The target was a Nudix hydrolase domain-containing protein.

Target sequence: MSPNKACPLVLSSIPGTHILLFRHPLAGVQLVKGTIEAGETPAQAALRELSEESGIDAASVVSDLGCWDAEHLNQIWSFQLCDTQALLPEQWTHQTQDDHGHAFSFFWAPLDDLPYADCHPVFRRALRYLTTLLAAQGYVLAHDKRITKPAVKRQHADT

Starting nanobody, numbered sequentially along the chain: QVQLVETGGGLVQAGGSLRLSCAASGNIFRIGTMGWFRQAPGKQRELVAAIKRDGGANYADSVKGRFTISRDNTKGSVYLQMNSLKPEDTAVYYCAAIDEDDPEGKNAYWGRGTQVTVSS

Co-folded model of the target and the binder:
Amino acid sequence: MSPNKACPLVLSSIPGTHILLFRHPLAGVQLVKGTIEAGETPAQAALRELSEESGIDAASVVSDLGCWDAEHLNQIWSFQLCDTQALLPEQWTHQTQDDHGHAFSFFWAPLDDLPYADCHPVFRRALRYLTTLLAAQGYVLAHDKRITKPAVKRQHADT
Amino acid sequence: QVQLVETGGGLVQAGGSLRLSCAASGNIFRIGTMGWFRQAPGKQRELVAAIKRDGGANYADSVKGRFTISRDNTKGSVYLQMNSLKPEDTAVYYCAAIDEDDPEGKNAYWGRGTQVTVSS
């Protein structure tokens, strides 16, 4: 299936299995996502959207995690795992350039305690899919930049 | 299409109260979350309060306990009761709404704003 949306994913650049999310002041918690423009690859669109919506400019795509049918407005999302060159804050706001603009509030969410209640159903479904995908790909346990917090704590608490 | 018009702004002394109203017209049954934003001179616009269709509300920390958001879904109206006003509440206040089917909030509707000035 051919994607029409690109989603840059950023996992914690400090220890832990956290994913970068943001809060839209009216629409709630989201992944960065945007339309793939004519002449762009999904990776190019992902990096452009990451810059526009979050202000992160020094990033590269390190893995194409494939496509997902959102079953919403004929959207097919391409998930692009990104690595950043800079250390990122625990939280920040980024003022968008759209009509009237918004302050998007960026934060890190642990993969084993995602804020599903604050998400529109399409983002809730995407995050559930991503937790399964990332675990199957080893990013929860084996990723070099993820180390101990959620997986070790979660397994200990479940036992 | 939805159009939003704010009323109720004005000049008030510190410690006073104002009630802002926002009237929606057009296709009001598609309105999901509604909210109030404010922008002071030289500052970025910030969320003050938001309210979901089901009545669930959230507030900026700076206004919790002083401001109350409410809505009338049948009129498509949203209200902001502002009590214990401080000079730092001085701003243009904007009503905003998103379509229930807009998960990203990219097609928000905005009013033109109403000035609130709180004097010492």

All structures and binding outcomes described here were computed rather than measured.

## Round 1: position 104

Predicted binding after E104->L deteriorated sharply, and the starting design was kept. Leucine still lay against target K33 and F123 but could not form glutamate's salt bridge to K33, and backbone hydrogen bonds to target H24 disappeared. Nonpolar contact alone appeared insufficient here.

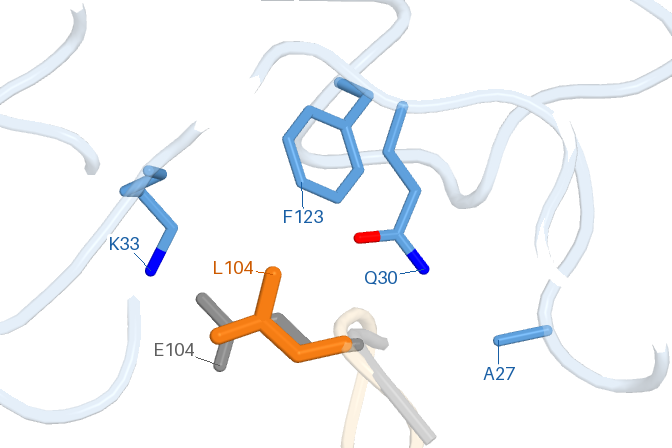
E104->L, with the old side chain in gray, the new in orange, and target A27, Q30, K33 and F123 in blue. Each close-up shows one of several predicted models, with close polar atoms joined by dashes; the discussion ignores those that don't recur across predictions.

## Round 2: positions 105 and 106

The expected effect of G105->A + K106->H on affinity was detrimental. H106 gained a hydrogen bond to target E53, and A105 rested against target H24 and F104, but binder residues 104 and 105 lost their backbone bonds to H24. Neither replacement was tested alone.

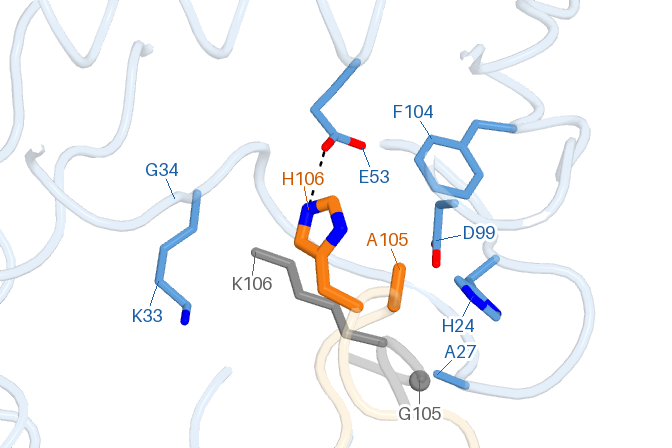
G105->A + K106->H with target H24, K33, E53 and F104.

## Round 3: positions 33 and 106

T33->Y + K106->W left the nanobody a much weaker predicted binder. T33 had contacted target L26, while K106 had grazed target K33 and E53. The variant could not be placed reliably on the target, so no new contacts could explain the loss.

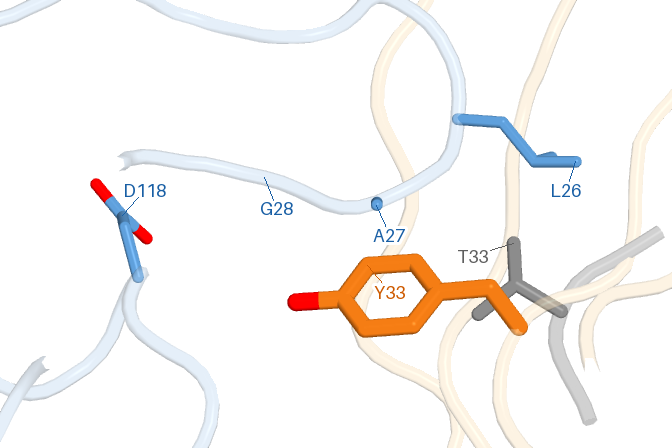
T33->Y with target L26, A27, G28 and D118.

## Round 4: position 103

Built from the starting design, the P103->A variant was predicted to bind more strongly and became the best design so far. Alanine kept the backbone bond to target Q30 and contact with H120 while giving up H72 and V122. Binder E100 gained a backbone bond to target H120, perhaps because removing the rigid proline ring let the CDR3 loop settle.

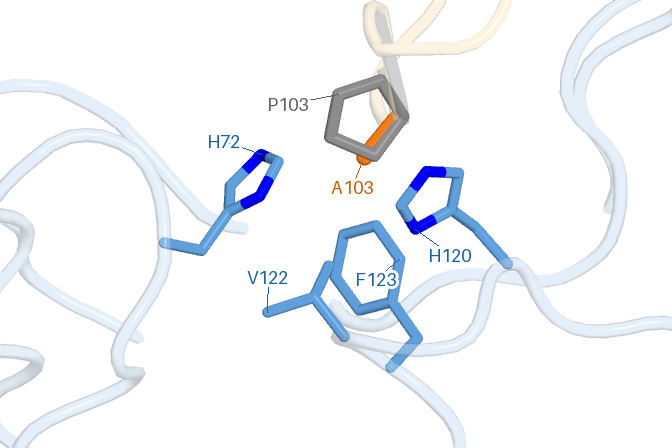
P103->A with target H72, H120, V122 and F123.

## Round 5: position 102

Modelled binding after D102->S deteriorated. Aspartate had only brushed target A27, and serine only brushed target H120. However, the backbone bonds from binder E100 to target H120 and binder G105 to target H24 were lost, suggesting that aspartate supported the loop's shape.

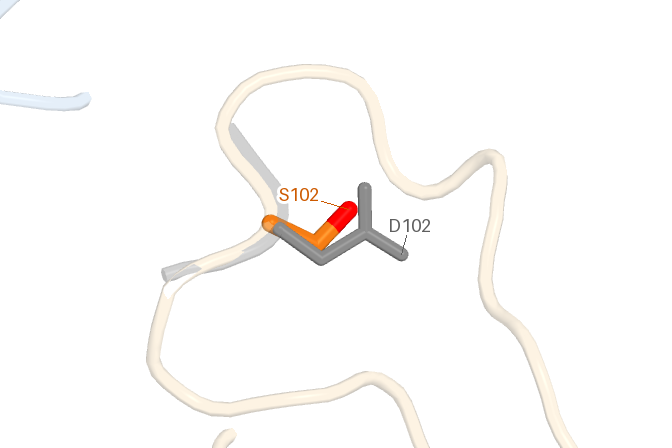
D102->S, with no target residue near enough to draw.

## Round 6: position 57

No effect on affinity was expected from A57->T, which was not retained. Neither residue at this CDR2 position engaged the target steadily, and a new contact between binder F37 and target H102 brought no evident advantage.

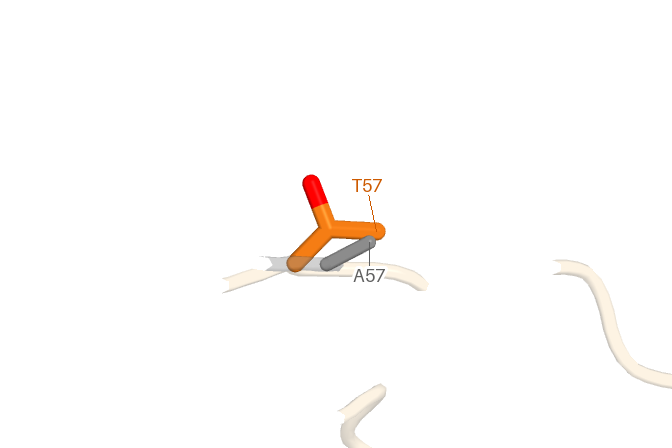
A57->T, with no target residue within drawing range.

## Round 7: positions 102 and 105

D102->S + G105->L left a far weaker binder in the prediction. The pose shifted: where G105 had bonded to target H24, leucine met target H120 and F123 and bonded through its backbone to Q30. Binder A103 lost its hold on target Q30 and H120, as though the loop had moved to accommodate the added bulk.

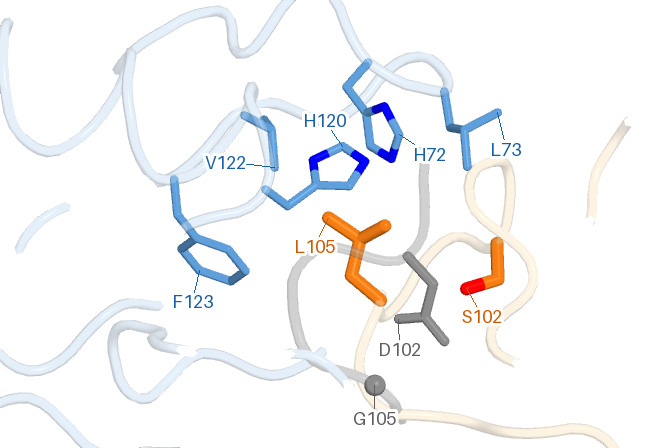
D102->S + G105->L, the old binder overlaid on the new pose, with target H72, L73, H120 and F123.

## Round 8: position 29

The F29->S variant was predicted to bind neither more strongly nor more weakly than the best design so far, and was set aside. This CDR1 position made no lasting target contact with either side chain.

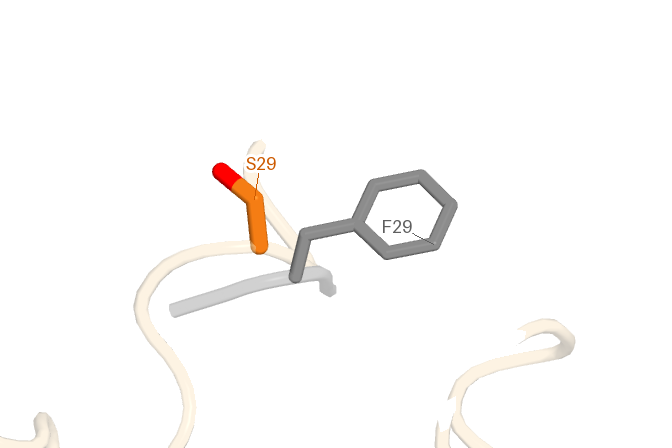
F29->S, with no target residue close enough to show.

## Round 9: positions 103 and 105

Computed binding after A103->T + G105->H deteriorated greatly. Threonine reached target V122 and F123, and histidine bonded to target E53, but the backbone bonds from binder 103 and 104 to target Q30 and from binder 105 to target H24 vanished. The new side-chain contacts apparently could not replace this backbone anchoring.

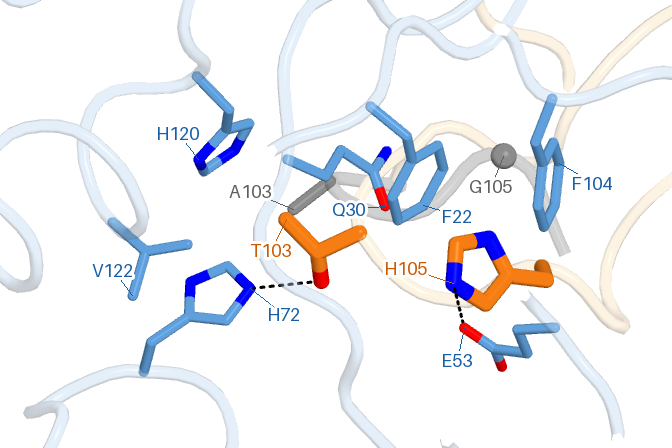
A103->T + G105->H with target Q30, E53, F104, H120 and V122.

## Round 10: positions 29 and 103

The predicted effect of F29->S + A103->P on affinity was detrimental. Proline regained target H72 and V122 while keeping the backbone bond to Q30. Since F29->S alone had been neutral, proline was the likely cause despite its broader contact.

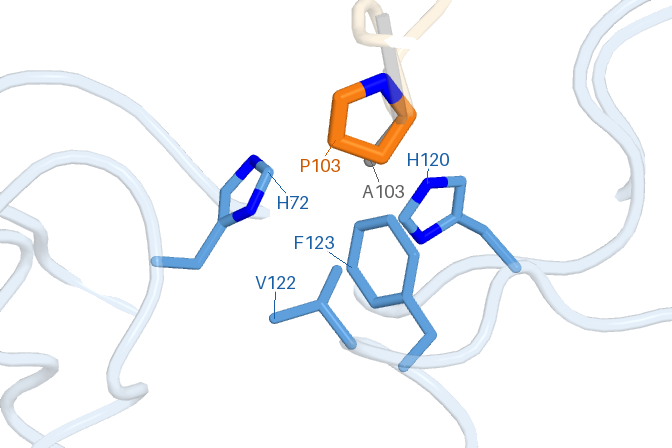
A103->P with target H72, H120, V122 and F123.

## Round 11: position 103

A103->L left the nanobody a weaker predicted binder. Leucine kept alanine's contacts and added target H72, V122 and F123, but binder E104 lost contact with F123. The larger side chain may have competed with its neighbour for that aromatic surface.

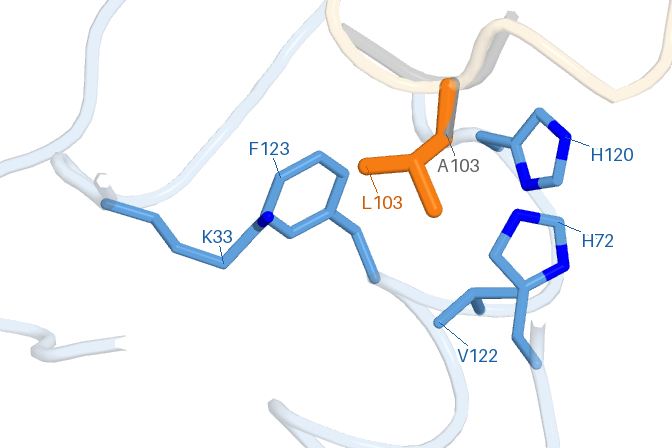
A103->L with target K33, H72, H120, V122 and F123.

## Round 12: positions 34 and 104

The M34->I + E104->Y variant was modelled as much weaker than the best design so far. Isoleucine lost methionine's faint contact with target L26. Tyrosine bonded to target Q75 and lay against K33 and F123, but the K33 salt bridge and backbone bonds to target H24 were gone. The resemblance to round 1 pointed to the missing charge.

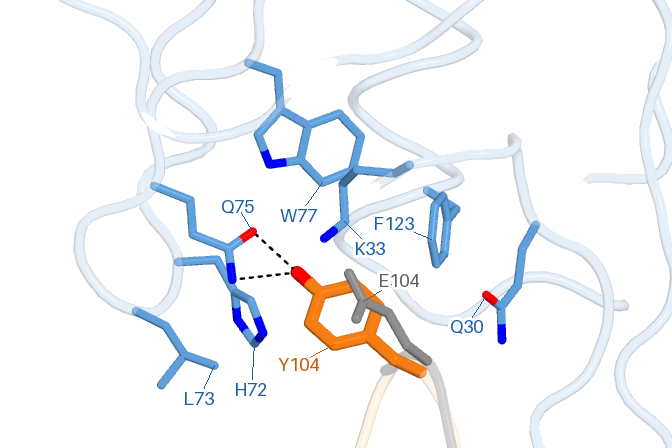
E104->Y with target Q30, K33, Q75 and F123.

## Round 13: positions 103 and 104

Predicted binding after A103->P + E104->D deteriorated. Aspartate kept the salt bridge to target K33 but lost the H24 backbone bond and F123 contact, while proline spread across target H72, V122 and F123. Because proline had already been unfavourable, aspartate's own effect remained unclear.

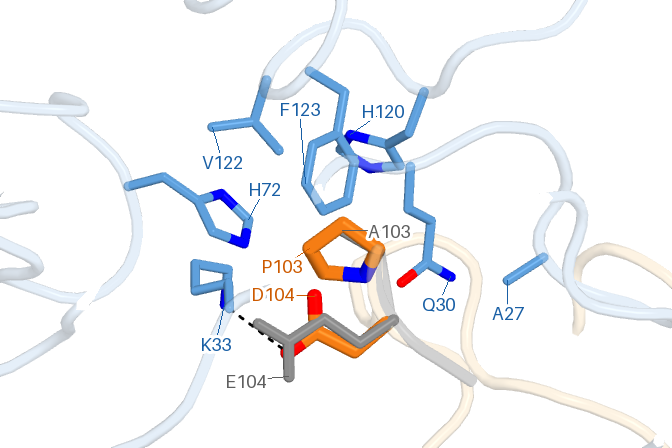
A103->P + E104->D with target Q30, K33, H72, H120 and F123.

## Round 14: position 106

K106->N had no expected effect on affinity and was not carried forward. Lysine had only skimmed target K33, G34, E53 and D99, and asparagine made no stable contact, so there was apparently little to lose.

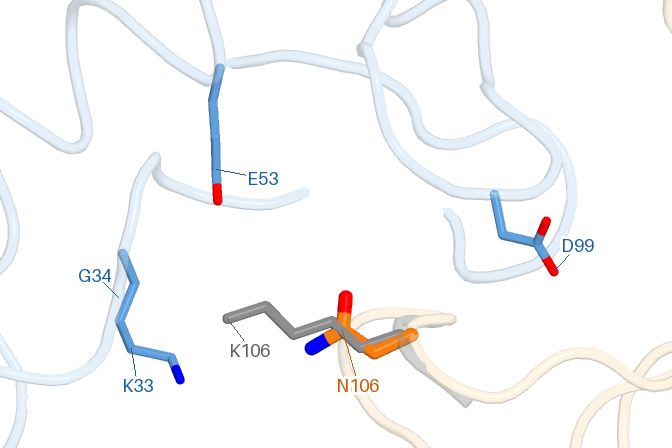
K106->N with target K33, G34, E53 and D99.

## Round 15: positions 101 and 105

D101->W + G105->D left the nanobody a far weaker modelled binder. Tryptophan rested on target L73, which D101 had merely grazed. D105 lost glycine's bond to target H24, and binder E104 lost its backbone bond to target Q30. A side chain at 105 may again have disturbed the loop, though tryptophan could also have contributed.

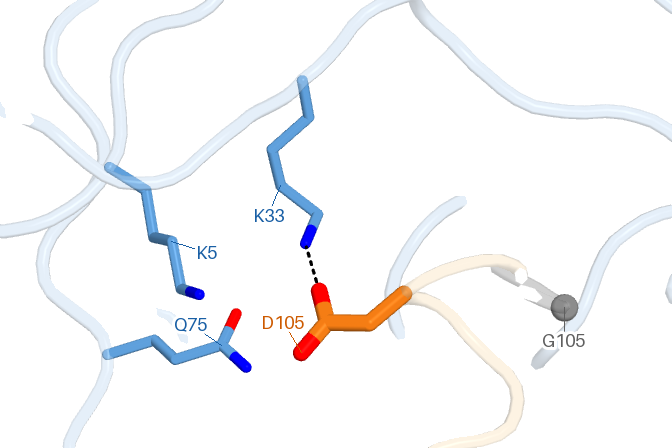
G105->D, the old binder overlaid on the new pose, with target K5, K33 and Q75.

## Round 16: positions 99 and 104

The D99->L + E104->D variant was predicted to be the stronger binder and became the best design so far. Binder position 99 had no steady target contact before or after. D104 kept the salt bridge to target K33, the backbone bond to Q30 and contact with F123, but not the bond to H24. Binder K106 gained a hydrogen bond to the target K33 backbone, while binder A103 lost its bond to Q30. These exchanges did not clearly explain the gain.

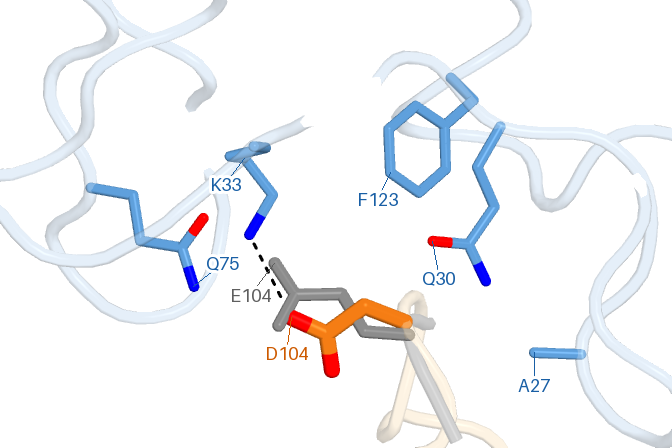
E104->D with target A27, Q30, K33, Q75 and F123.

## Round 17: positions 29 and 104

Computed binding after F29->S + D104->E remained comparable, and neither replacement was kept. Glutamate recovered the backbone bond to target H24, while binder K106 lost its bond to target K33 and a salt bridge to target E53. Either acid seemed acceptable, suggesting that L99 had contributed indirectly to the preceding gain.

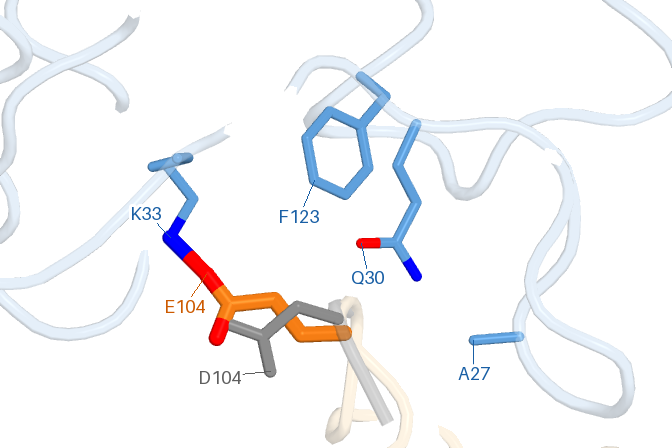
D104->E with target A27, Q30, K33 and F123.

## Round 18: positions 103 and 104

The expected effect of A103->P + D104->S on affinity was strongly detrimental. Proline added contact with target V122 and F123, while serine offered target K33 a hydrogen bond in place of the salt bridge. Losing the charge probably compounded the cost of proline.

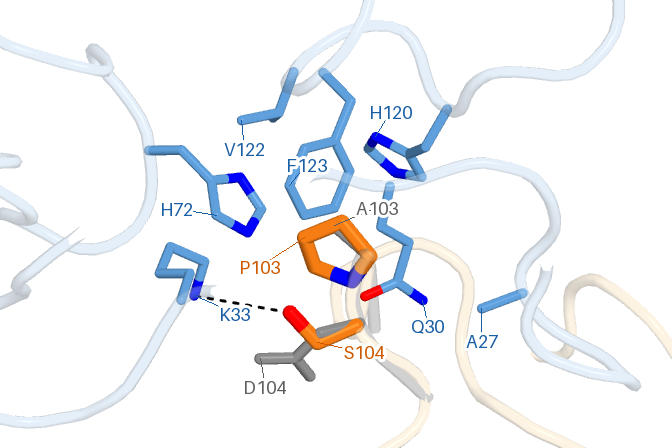
A103->P + D104->S with target Q30, K33, H120, V122 and F123.

## The resulting design

The best design overall carried D99->L + P103->A + E104->D and was predicted to bind far more strongly than the starting nanobody, through a confidently modelled interface.

Final sequence: QVQLVETGGGLVQAGGSLRLSCAASGNIFRIGTMGWFRQAPGKQRELVAAIKRDGGANYADSVKGRFTISRDNTKGSVYLQMNSLKPEDTAVYYCAAILEDDADGKNAYWGRGTQVTVSS

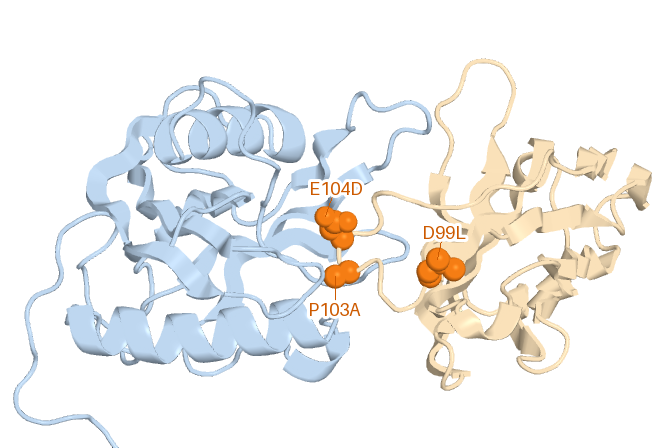
The whole final complex, with the target pale blue, the binder pale orange and side chains differing from the start as orange spheres.

In this model, binder T33, F37, L47 and I98 covered the nonpolar target stretch from P25 to A27, while framework W110 lay against target H100 and H102. These largely untested positions seemed suited to nonpolar or aromatic surfaces. CDR3 supplied backbone bonds from E100, D101 and D104 to target H120, H72 and Q30, respectively.

Above all, the predictions favoured an acidic residue at binder 104 to pair with target K33, flanked by small residues: alanine at 103 and glycine at 105, although that glycine was only ever replaced alongside another residue. They also favoured keeping aspartate at 102 and, less certainly, placing leucine at 99, while tolerating serine at 29, threonine at 57 and, in the E104 background, asparagine at 106. They argued against an uncharged residue at 104, proline or bulk at 103, and any of the side chains tried at 105, even where these added contact with the target.